User: What surface does this minibinder cover on its target, a bacterial putative phage metallopeptidase domain-containing protein?

Target: MAKLKSQRLEWEKAEDITHSLREILLKLDLPHIDPYRIFCFRTQGSKSRSYARIWSFPKIFQTALNIKPAYVIEVLSRHFDKLDHDSKKKVLIHELLHIPKNFSGALLPHRSRSRHLGKLADKLFKEYKKISNS

Starting binder: GIDELVEELRQLRFLLFYDDLNHEEMRRNLERQIELIKEIMKKLKKLNDQEKKKRVKRILSVTARWMKFFAEENGGFDERLEEVESLLEEIRQ

Here is the predicted structure of the unmutated complex.
């Protein structure tokens, strides 16, 4: 028997994250983002220090597969699941802000001068909390 | 009506966030958004539909938060920032 055990990434559909994203999108009025074209996964076994990732869907793949634009958001179970409720929402808002207005499958960069996504995510989270507590 | 005004407001918000506007374009955009929010709030006072009123107020609040963020990050909009903060307080009532 082979002794080569690689650490293996395991993905499972994350319906809790899907539900959270839909709630966030409605409350923050982001209608350009189609929650039915965002596919959410929980990743086990990652050594990354990140909490979550959003994956682009390059145009060449869309053309090759004849598939409309879409995104994958994965939460990295090792660190994400230990966050409190508020921090989980902040992380998810941040990932959503990478999605451009045309929902093209491309991603906006973090460091655009006019698009400080982390700072915007923090401010939008504060608004989200006010809406949620009303 | 209210729905058309809300849609115009959303388009201005998208322009401000996603496009690279110069300072004059940003100022005009912010001024127009302020005008639209005030007009929408006047129409809301006459609206009987409680659920629509709540939904539209939520949109206004989110929009004003985007405007506040933008005005703070780009500088030179102190008067607009004060107007946005006042609108946020009024919307929340």
């Amino acid at each position: 028997m082979a002794k080569l055990k690689s650490q293996r990434l395991e993905w499972e559909k994350a319906e809790d994250i899907t539900h959270s994203l839909r709630e966030i999108l409605l409350k923050l009025d982001l209608p350009h983002i189609d929650p039915y074209r965002i596919f959410c996964f929980r990743t086990q076994g990652s050594k990354s220090r990140s909490y979550a990732r959003i994956w682009s869907f390059p145009k060449i793949f869309q053309t090759a597969l004849n598939i409309k634009p879409a995104y994958v958001i994965e939460v990295l179970s090792r660190h994400f699941d230990k966050l409190d409720h508020d921090s989980k929402k902040k992380v998810l808002i941040h990932e959503l802000l990478h999605i451009p207005k045309n929902f093209s499958g491309a991603l906006l960069p973090h460091r655009s001068r006019s698009r400080h996504l982390g700072k915007l995510a923090d401010k939008l989270f504060k608004e989200y909390k006010k809406i949620s507590n009303s | 009506g209210i729905d058309e005004l809300v849609e115009e407001l959303r388009q201005l918000r998208f322009l401000l966030f996603y496009d690279d506007l110069n300072h004059e374009e940003m100022r005009r955009n912010l001024e127009r958004q302020i005008e639209l929010i005030k007009e929408i709030m006047k129409k809301l006072k006459k609206l009987n539909d409680q659920e629509k009123k709540k939904r539209v107020k939520r949109i206004l609040s989110v929009t004003a938060r985007w405007m506040k963020f933008f005005a703070e990050e780009n500088g030179g909009f102190d008067e607009r920032l004060e107007e946005v903060e006042s609108l946020l307080e009024e919307i929340r009532q």

Expert: The modelled site spans helices and adjoining loops, where leucines lie among charged side chains, many of them basic. All structures and binding effects here come from a computer model's assessment of the interface, with nothing measured. Each mutant is built on and compared with the best design so far, called the template.

User: What does tyrosine in place of Arg92 do?

Expert: Arg92, in binder helix 4, has no assignable contacts because the starting design cannot be placed reliably. Predicted affinity rises sharply, and this mutant becomes the template. Tyr92 hydrogen-bonds to target Glu127 and rests against it and Lys130. The ring probably offers packing surface without putting a positive charge beside the lysine.

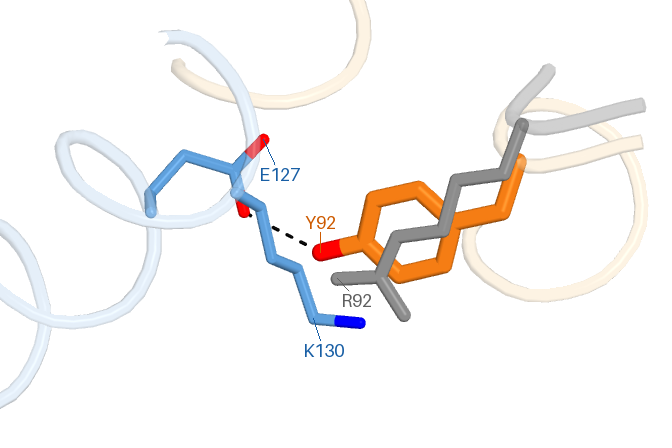
Tyrosine (orange) in place of Arg92 (gray), with target Glu127 and Lys130 (blue). Each close-up shows one of several predicted models, with close polar atoms joined by dashes; some don't hold up in repeat predictions, and the text doesn't count them.

User: How about methionine, tryptophan, glutamine and tryptophan in place of Tyr18, Asp19, Asp20 and Arg58, respectively?

Expert: Tyr18, in helix 1, nestles against target His32, Pro100, Lys101 and Leu108, hydrogen-bonding to His32, the Ile99 backbone and, through its own backbone, Arg113. The loop aspartates lack steady partners, while Arg58 in helix 3 touches target Lys27 and Ile131. The calculation strongly disfavors this mutant. No reliable binding geometry emerges, and no single edit can be blamed.

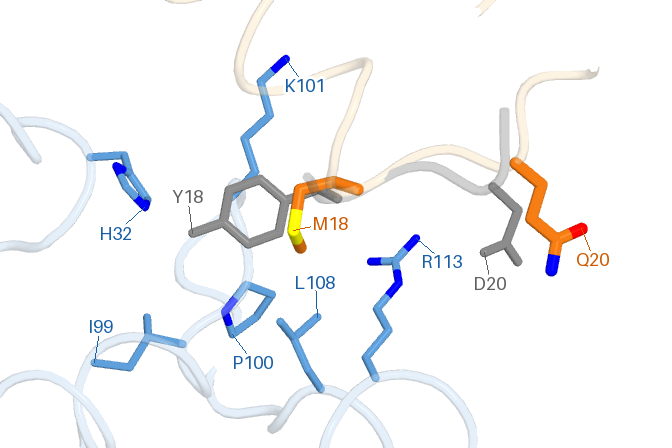
Methionine in place of Tyr18 and glutamine in place of Asp20, overlaid on the template's pose near target His32, Lys101 and Arg113.

User: And asparagine, arginine, aspartate and arginine in place of Arg13, Tyr18, Glu72 and Glu73?

Expert: Besides the Tyr18 contacts, this involves salt bridges from Arg13 in helix 1 to target Asp29, and from Glu72 and Glu73 in helix 3 to target Lys123 and Lys119. The modelled interaction gets much weaker. The binder sits differently, with Asn13 against target Leu26, Asp72 paired with target Lys68, Arg73 against target Tyr36, and Arg18 without a steady partner. Together, the edits probably spoil the match to the original site.

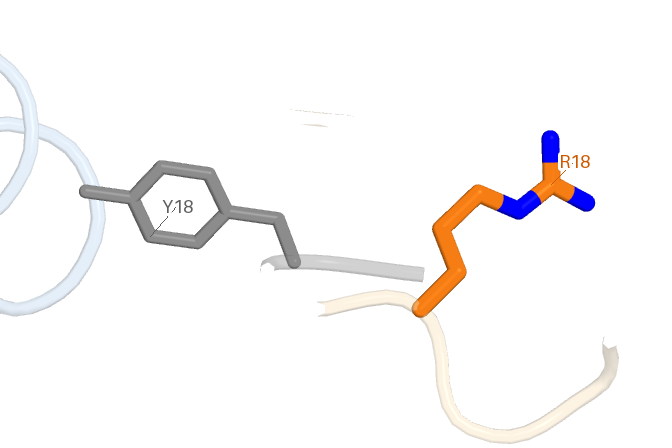
Arginine in place of Tyr18, with the template overlaid on the mutant's pose.

User: What about just tryptophan in place of Tyr18?

Expert: The tyrosine bridges target His32 and the loop around Ile99. Predicted affinity falls steeply. The binder's placement becomes uncertain, perhaps because the larger ring fits this spot poorly.

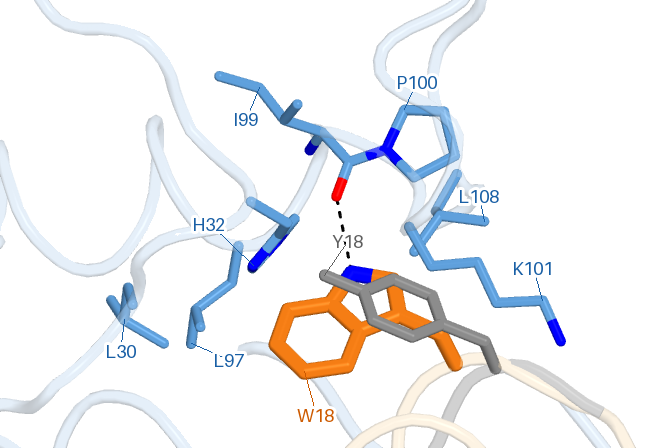
Tryptophan in place of Tyr18, near target His32, Ile99, Lys101 and Leu108.

User: How does leucine in place of Arg58 fare?

Expert: Arg58 lies against target Lys27 and Ile131. Predicted affinity decreases with this edit. Leucine touches the same residues, so the contacts do not explain the loss.

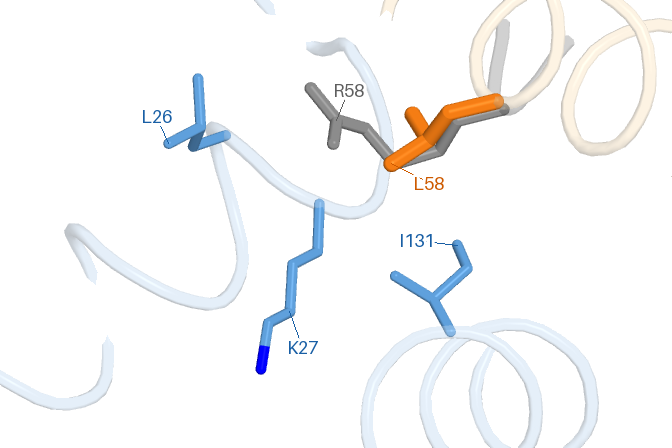
Leucine in place of Arg58, with target Lys27 and Ile131.

User: And lysine in place of Glu73?

Expert: Glu73 forms a salt bridge with target Lys119. The edit is heavily disfavored by the calculation. The mutant has no dependable placement, plausibly because attraction to Lys119 turns into repulsion.

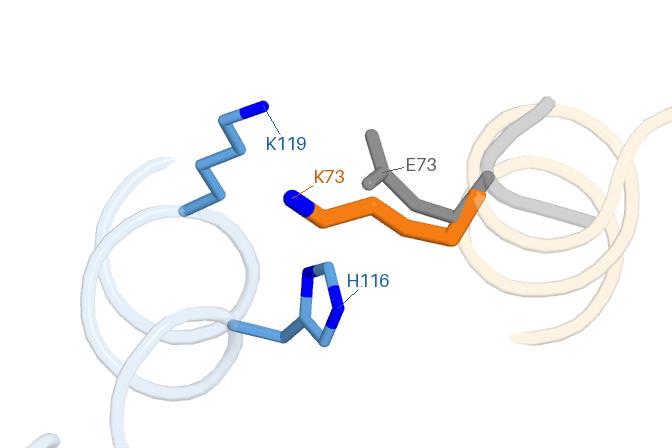
Lysine in place of Glu73, overlaid on the template's pose beside target His116 and Lys119.

User: What happens with glutamate in place of Arg65?

Expert: Arg65, in helix 3, leans on target Glu127 and forms a salt bridge with it. The modelled interaction becomes far weaker. Glu65 pairs with target Lys130 but sits close to Glu127, which likely repels it. Binder Val62 gains contact with Glu127, while binder Gln11 loses its hydrogen bond to target Lys101 and binder Trp66 leaves target Leu97 and Leu120.

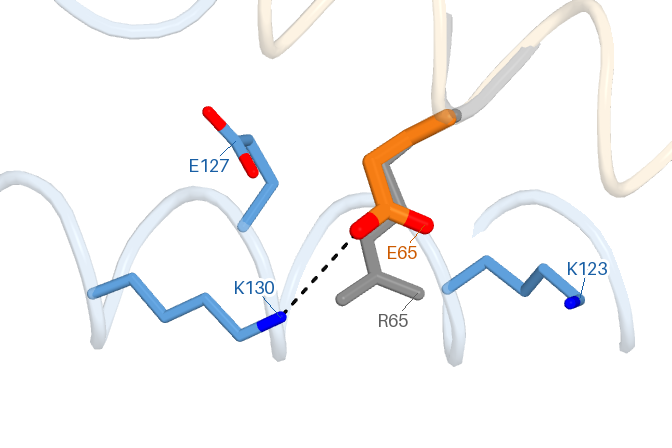
Glutamate in place of Arg65, with target Lys123, Glu127 and Lys130.

User: What about histidine in place of Arg10?

Expert: From helix 1, Arg10 makes a salt bridge to target Asp29 and touches Pro31. Predicted affinity decreases greatly. The model cannot settle on a bound arrangement; histidine, shorter and mostly neutral, probably cannot sustain the bridge.

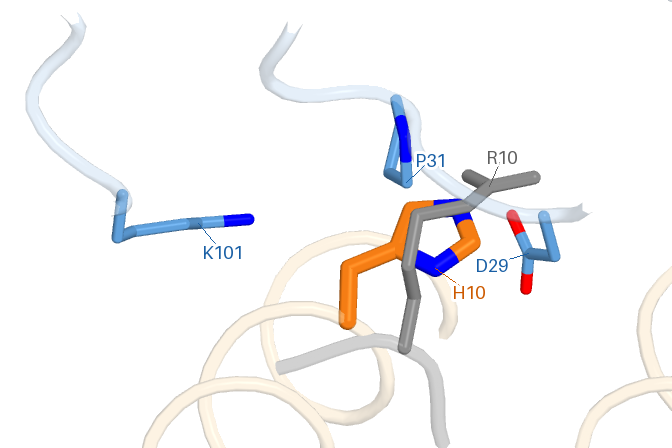
Histidine in place of Arg10, near target Asp29 and Pro31.

User: And valine in place of Arg65?

Expert: This again replaces the arginine paired with target Glu127. The calculation strongly favors the mutant, which becomes the template and retains Tyr92. Val65 fits against target Lys123 and Glu127. Covering their hydrocarbon stems with a compact, neutral group apparently suits this mixed-charge patch better than either arginine or glutamate does.

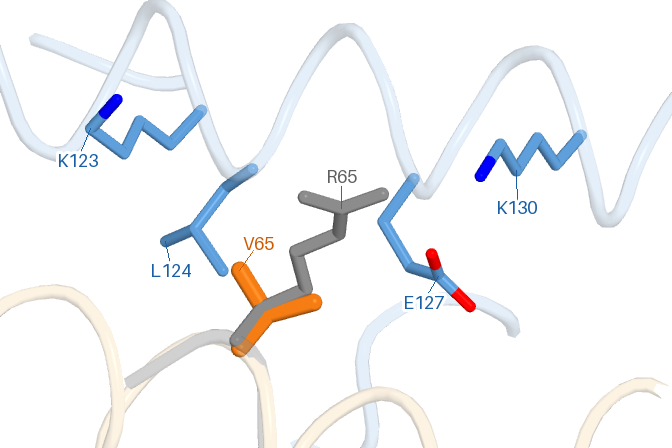
Valine in place of Arg65, with target Lys123, Leu124 and Glu127.

User: What does alanine in place of Arg10 do?

Expert: Arg10 still engages target Asp29 and Pro31. Predicted affinity falls a long way. Alanine makes no lasting contact, although binder Asp19 gains a salt bridge to target Lys101. As with histidine, the arginine's reach and charge seem to be missed.

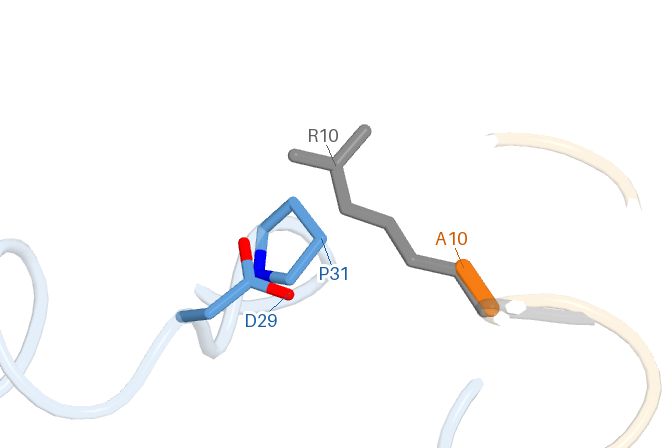
Alanine in place of Arg10, with target Asp29 and Pro31.

User: How about glutamine in place of Tyr18?

Expert: Tyr18 still hydrogen-bonds to target His32 and the Ile99 backbone, amid its packing partners. Predicted affinity is essentially unchanged, so the template keeps tyrosine. Gln18 touches target Pro100, Lys101 and Leu108 and hydrogen-bonds to the Lys101 backbone. It may preserve enough packing and polar contact without tryptophan's bulk.

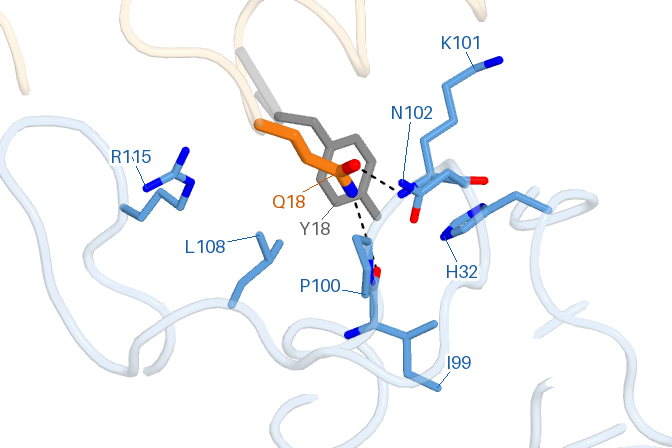
Glutamine in place of Tyr18, with target His32, Pro100, Lys101 and Leu108.

User: What of aspartate, serine, glutamine and arginine in place of Met26, Glu73, Asn74 and Tyr92?

Expert: Met26 in helix 2 grazes target Arg113, and Asn74 in helix 3 grazes Arg113 and Ser114. Glu73 pairs with target Lys119, and Tyr92 hydrogen-bonds to target Glu127 and Lys130. The modelled interaction gets weaker. Asp26 and Ser73 lack steady partners, Gln74 brushes target Ser114, and Arg92 bridges to Glu127 but lies against positive Lys130. Binder Tyr18 also loses its bond to target Ile99. Repulsion and the missing Lys119 bridge may contribute, but the edits are not separated.

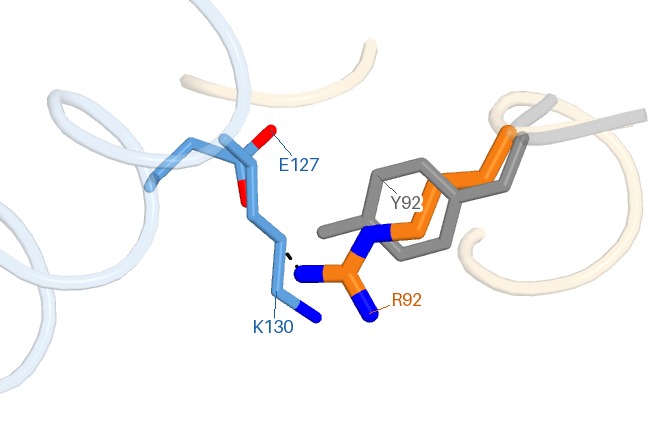
Arginine in place of Tyr92, with target Glu127 and Lys130.

User: And isoleucine in place of Phe17?

Expert: Phe17, in helix 1, lies against target Leu108, Arg115, Leu117 and Leu120. The calculation disfavors the edit. Ile17 keeps only a backbone hydrogen bond to Arg115, suggesting that it cannot fill the ring's space in this template. Binder Arg10 also loses target Pro31, and Tyr18 its bond to target Ile99.

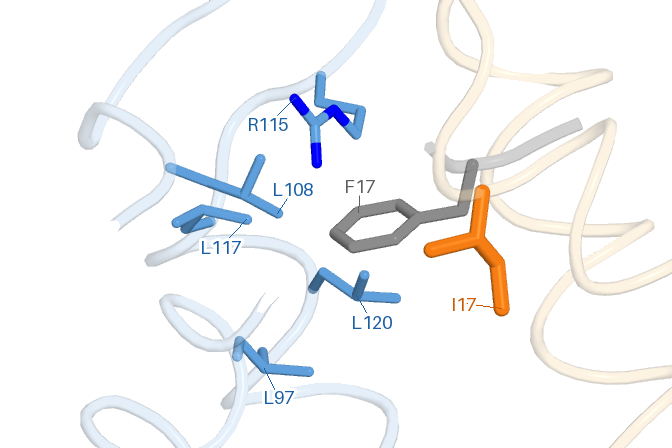
Isoleucine in place of Phe17, with target Leu108, Arg115, Leu117 and Leu120.

User: What about arginine in place of Ile59?

Expert: Ile59, in helix 3, rests on target Asp29. Predicted affinity falls. Arg59 keeps that contact and adds a salt bridge to Asp29, so the contacts leave the decline unexplained. Crowding positive charge near binder Arg10 and Arg13 is one possibility.

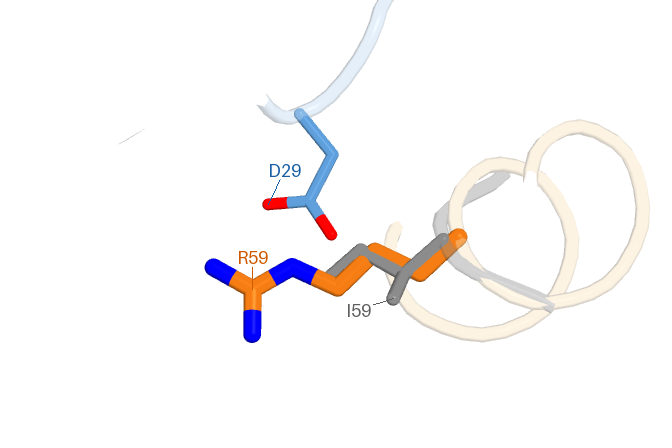
Arginine in place of Ile59, with target Asp29.

User: How do leucine, asparagine, isoleucine and valine fare in place of Phe14, Leu15, Phe17 and Trp66?

Expert: In helix 1, Phe14 touches target His32 and Lys101, Leu15 has no steady partner, and Phe17 covers the patch around target Leu117. Trp66 in helix 3 meets target Leu97, Leu120 and Leu124. Predicted affinity increases, and all four edits enter the template.

Leu14 keeps the old partners, Asn15 hydrogen-bonds to target Lys101, Ile17 touches Leu120, and Val66 skims Leu120 and Leu124. Binder Tyr18 trades target Pro100 for packing and a backbone hydrogen bond at Leu97, and binder Asp19 pairs with Lys101, while binder Phe69 and Glu72 lose target Lys123. Smaller side chains may let the helices settle differently. No edit earns individual credit, and Ile17 alone is disfavored, so context seems to matter.

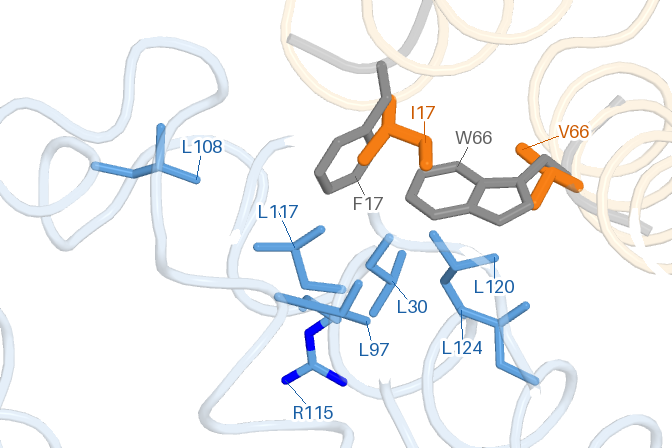
Isoleucine in place of Phe17 and valine in place of Trp66, with target Leu97, Leu108, Leu120 and Leu124.

User: What does aspartate in place of Asn15 do?

Expert: Asn15 hydrogen-bonds to target Lys101. The modelled interaction holds about steady, and the template stays. Asp15 makes a salt bridge to that lysine, whose benefit may be offset by the cost of stripping water from the charges.

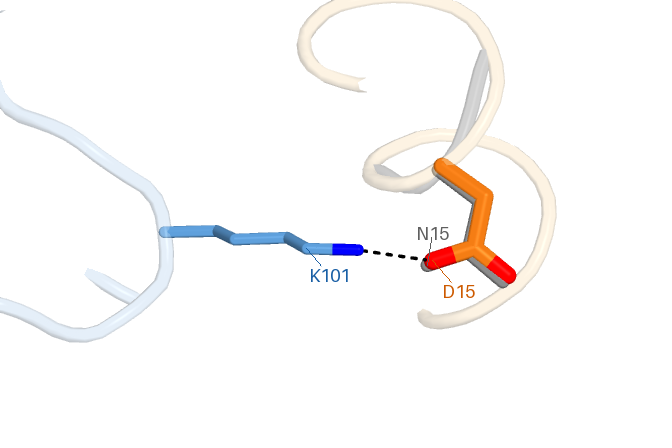
Aspartate in place of Asn15, with target Lys101.

User: And isoleucine in place of Val62?

Expert: Val62, in helix 3, contacts target Leu28. The calculation shows no clear preference, so valine remains. Ile62 also reaches target Ile131, binder Arg58 gains target Lys27, and Tyr18 shifts its packing from target Leu97 to Pro100. These adjustments seem to add little overall.

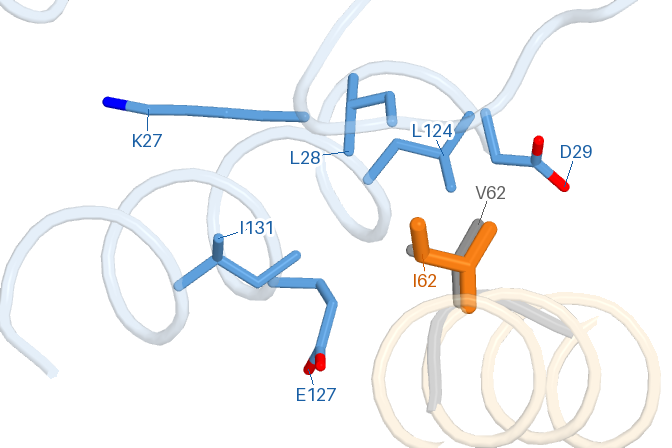
Isoleucine in place of Val62, with target Lys27, Leu28 and Ile131.

User: Which design comes out best overall?

Expert: It carries Leu14, Asn15, Ile17, Val65, Val66 and Tyr92, with a confidently modelled interface and predicted affinity far above the start.

Final binder: GIDELVEELRQLRLNLIYDDLNHEEMRRNLERQIELIKEIMKKLKKLNDQEKKKRVKRILSVTAVVMKFFAEENGGFDERLEEVESLLEEIYQ

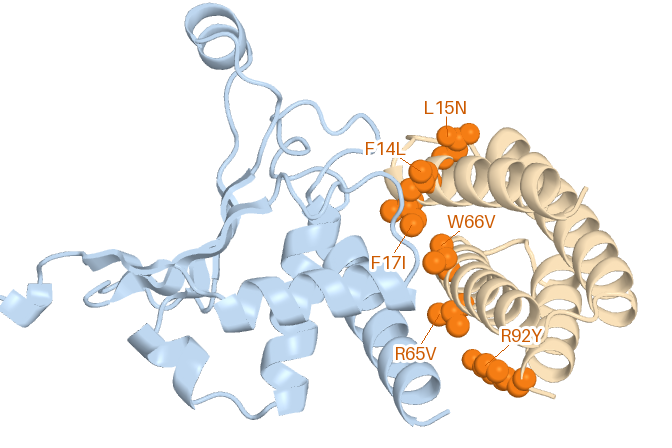
The final complex, with the target pale blue, the binder pale orange and side chains that differ from the start as orange spheres.

User: What does this target want from a binder?

Expert: The predictions favor an interface carried by binder helices 1 and 3, supported by Tyr92 against target Glu127 and Lys130. They favor Arg10 opposite target Asp29, Glu73 opposite target Lys119, and compact, nonpolar Val65 against target Lys123 and Glu127. Position 18 suits a side chain that both packs and hydrogen-bonds, such as tyrosine or glutamine. Leu14, Asn15, Ile17 and Val66 are favored as a set, with aspartate tolerated at 15, and either valine or isoleucine serves at 62. Binder Arg13 and Phe69 also contact the target, though neither is tested alone.

The calculations argue against shortening Arg10, reversing the charge at 73, placing glutamate at 65 or tryptophan at 18, and using isoleucine at 17 by itself. They also prefer Arg58 to leucine and Ile59 to arginine, even though that arginine adds a salt bridge.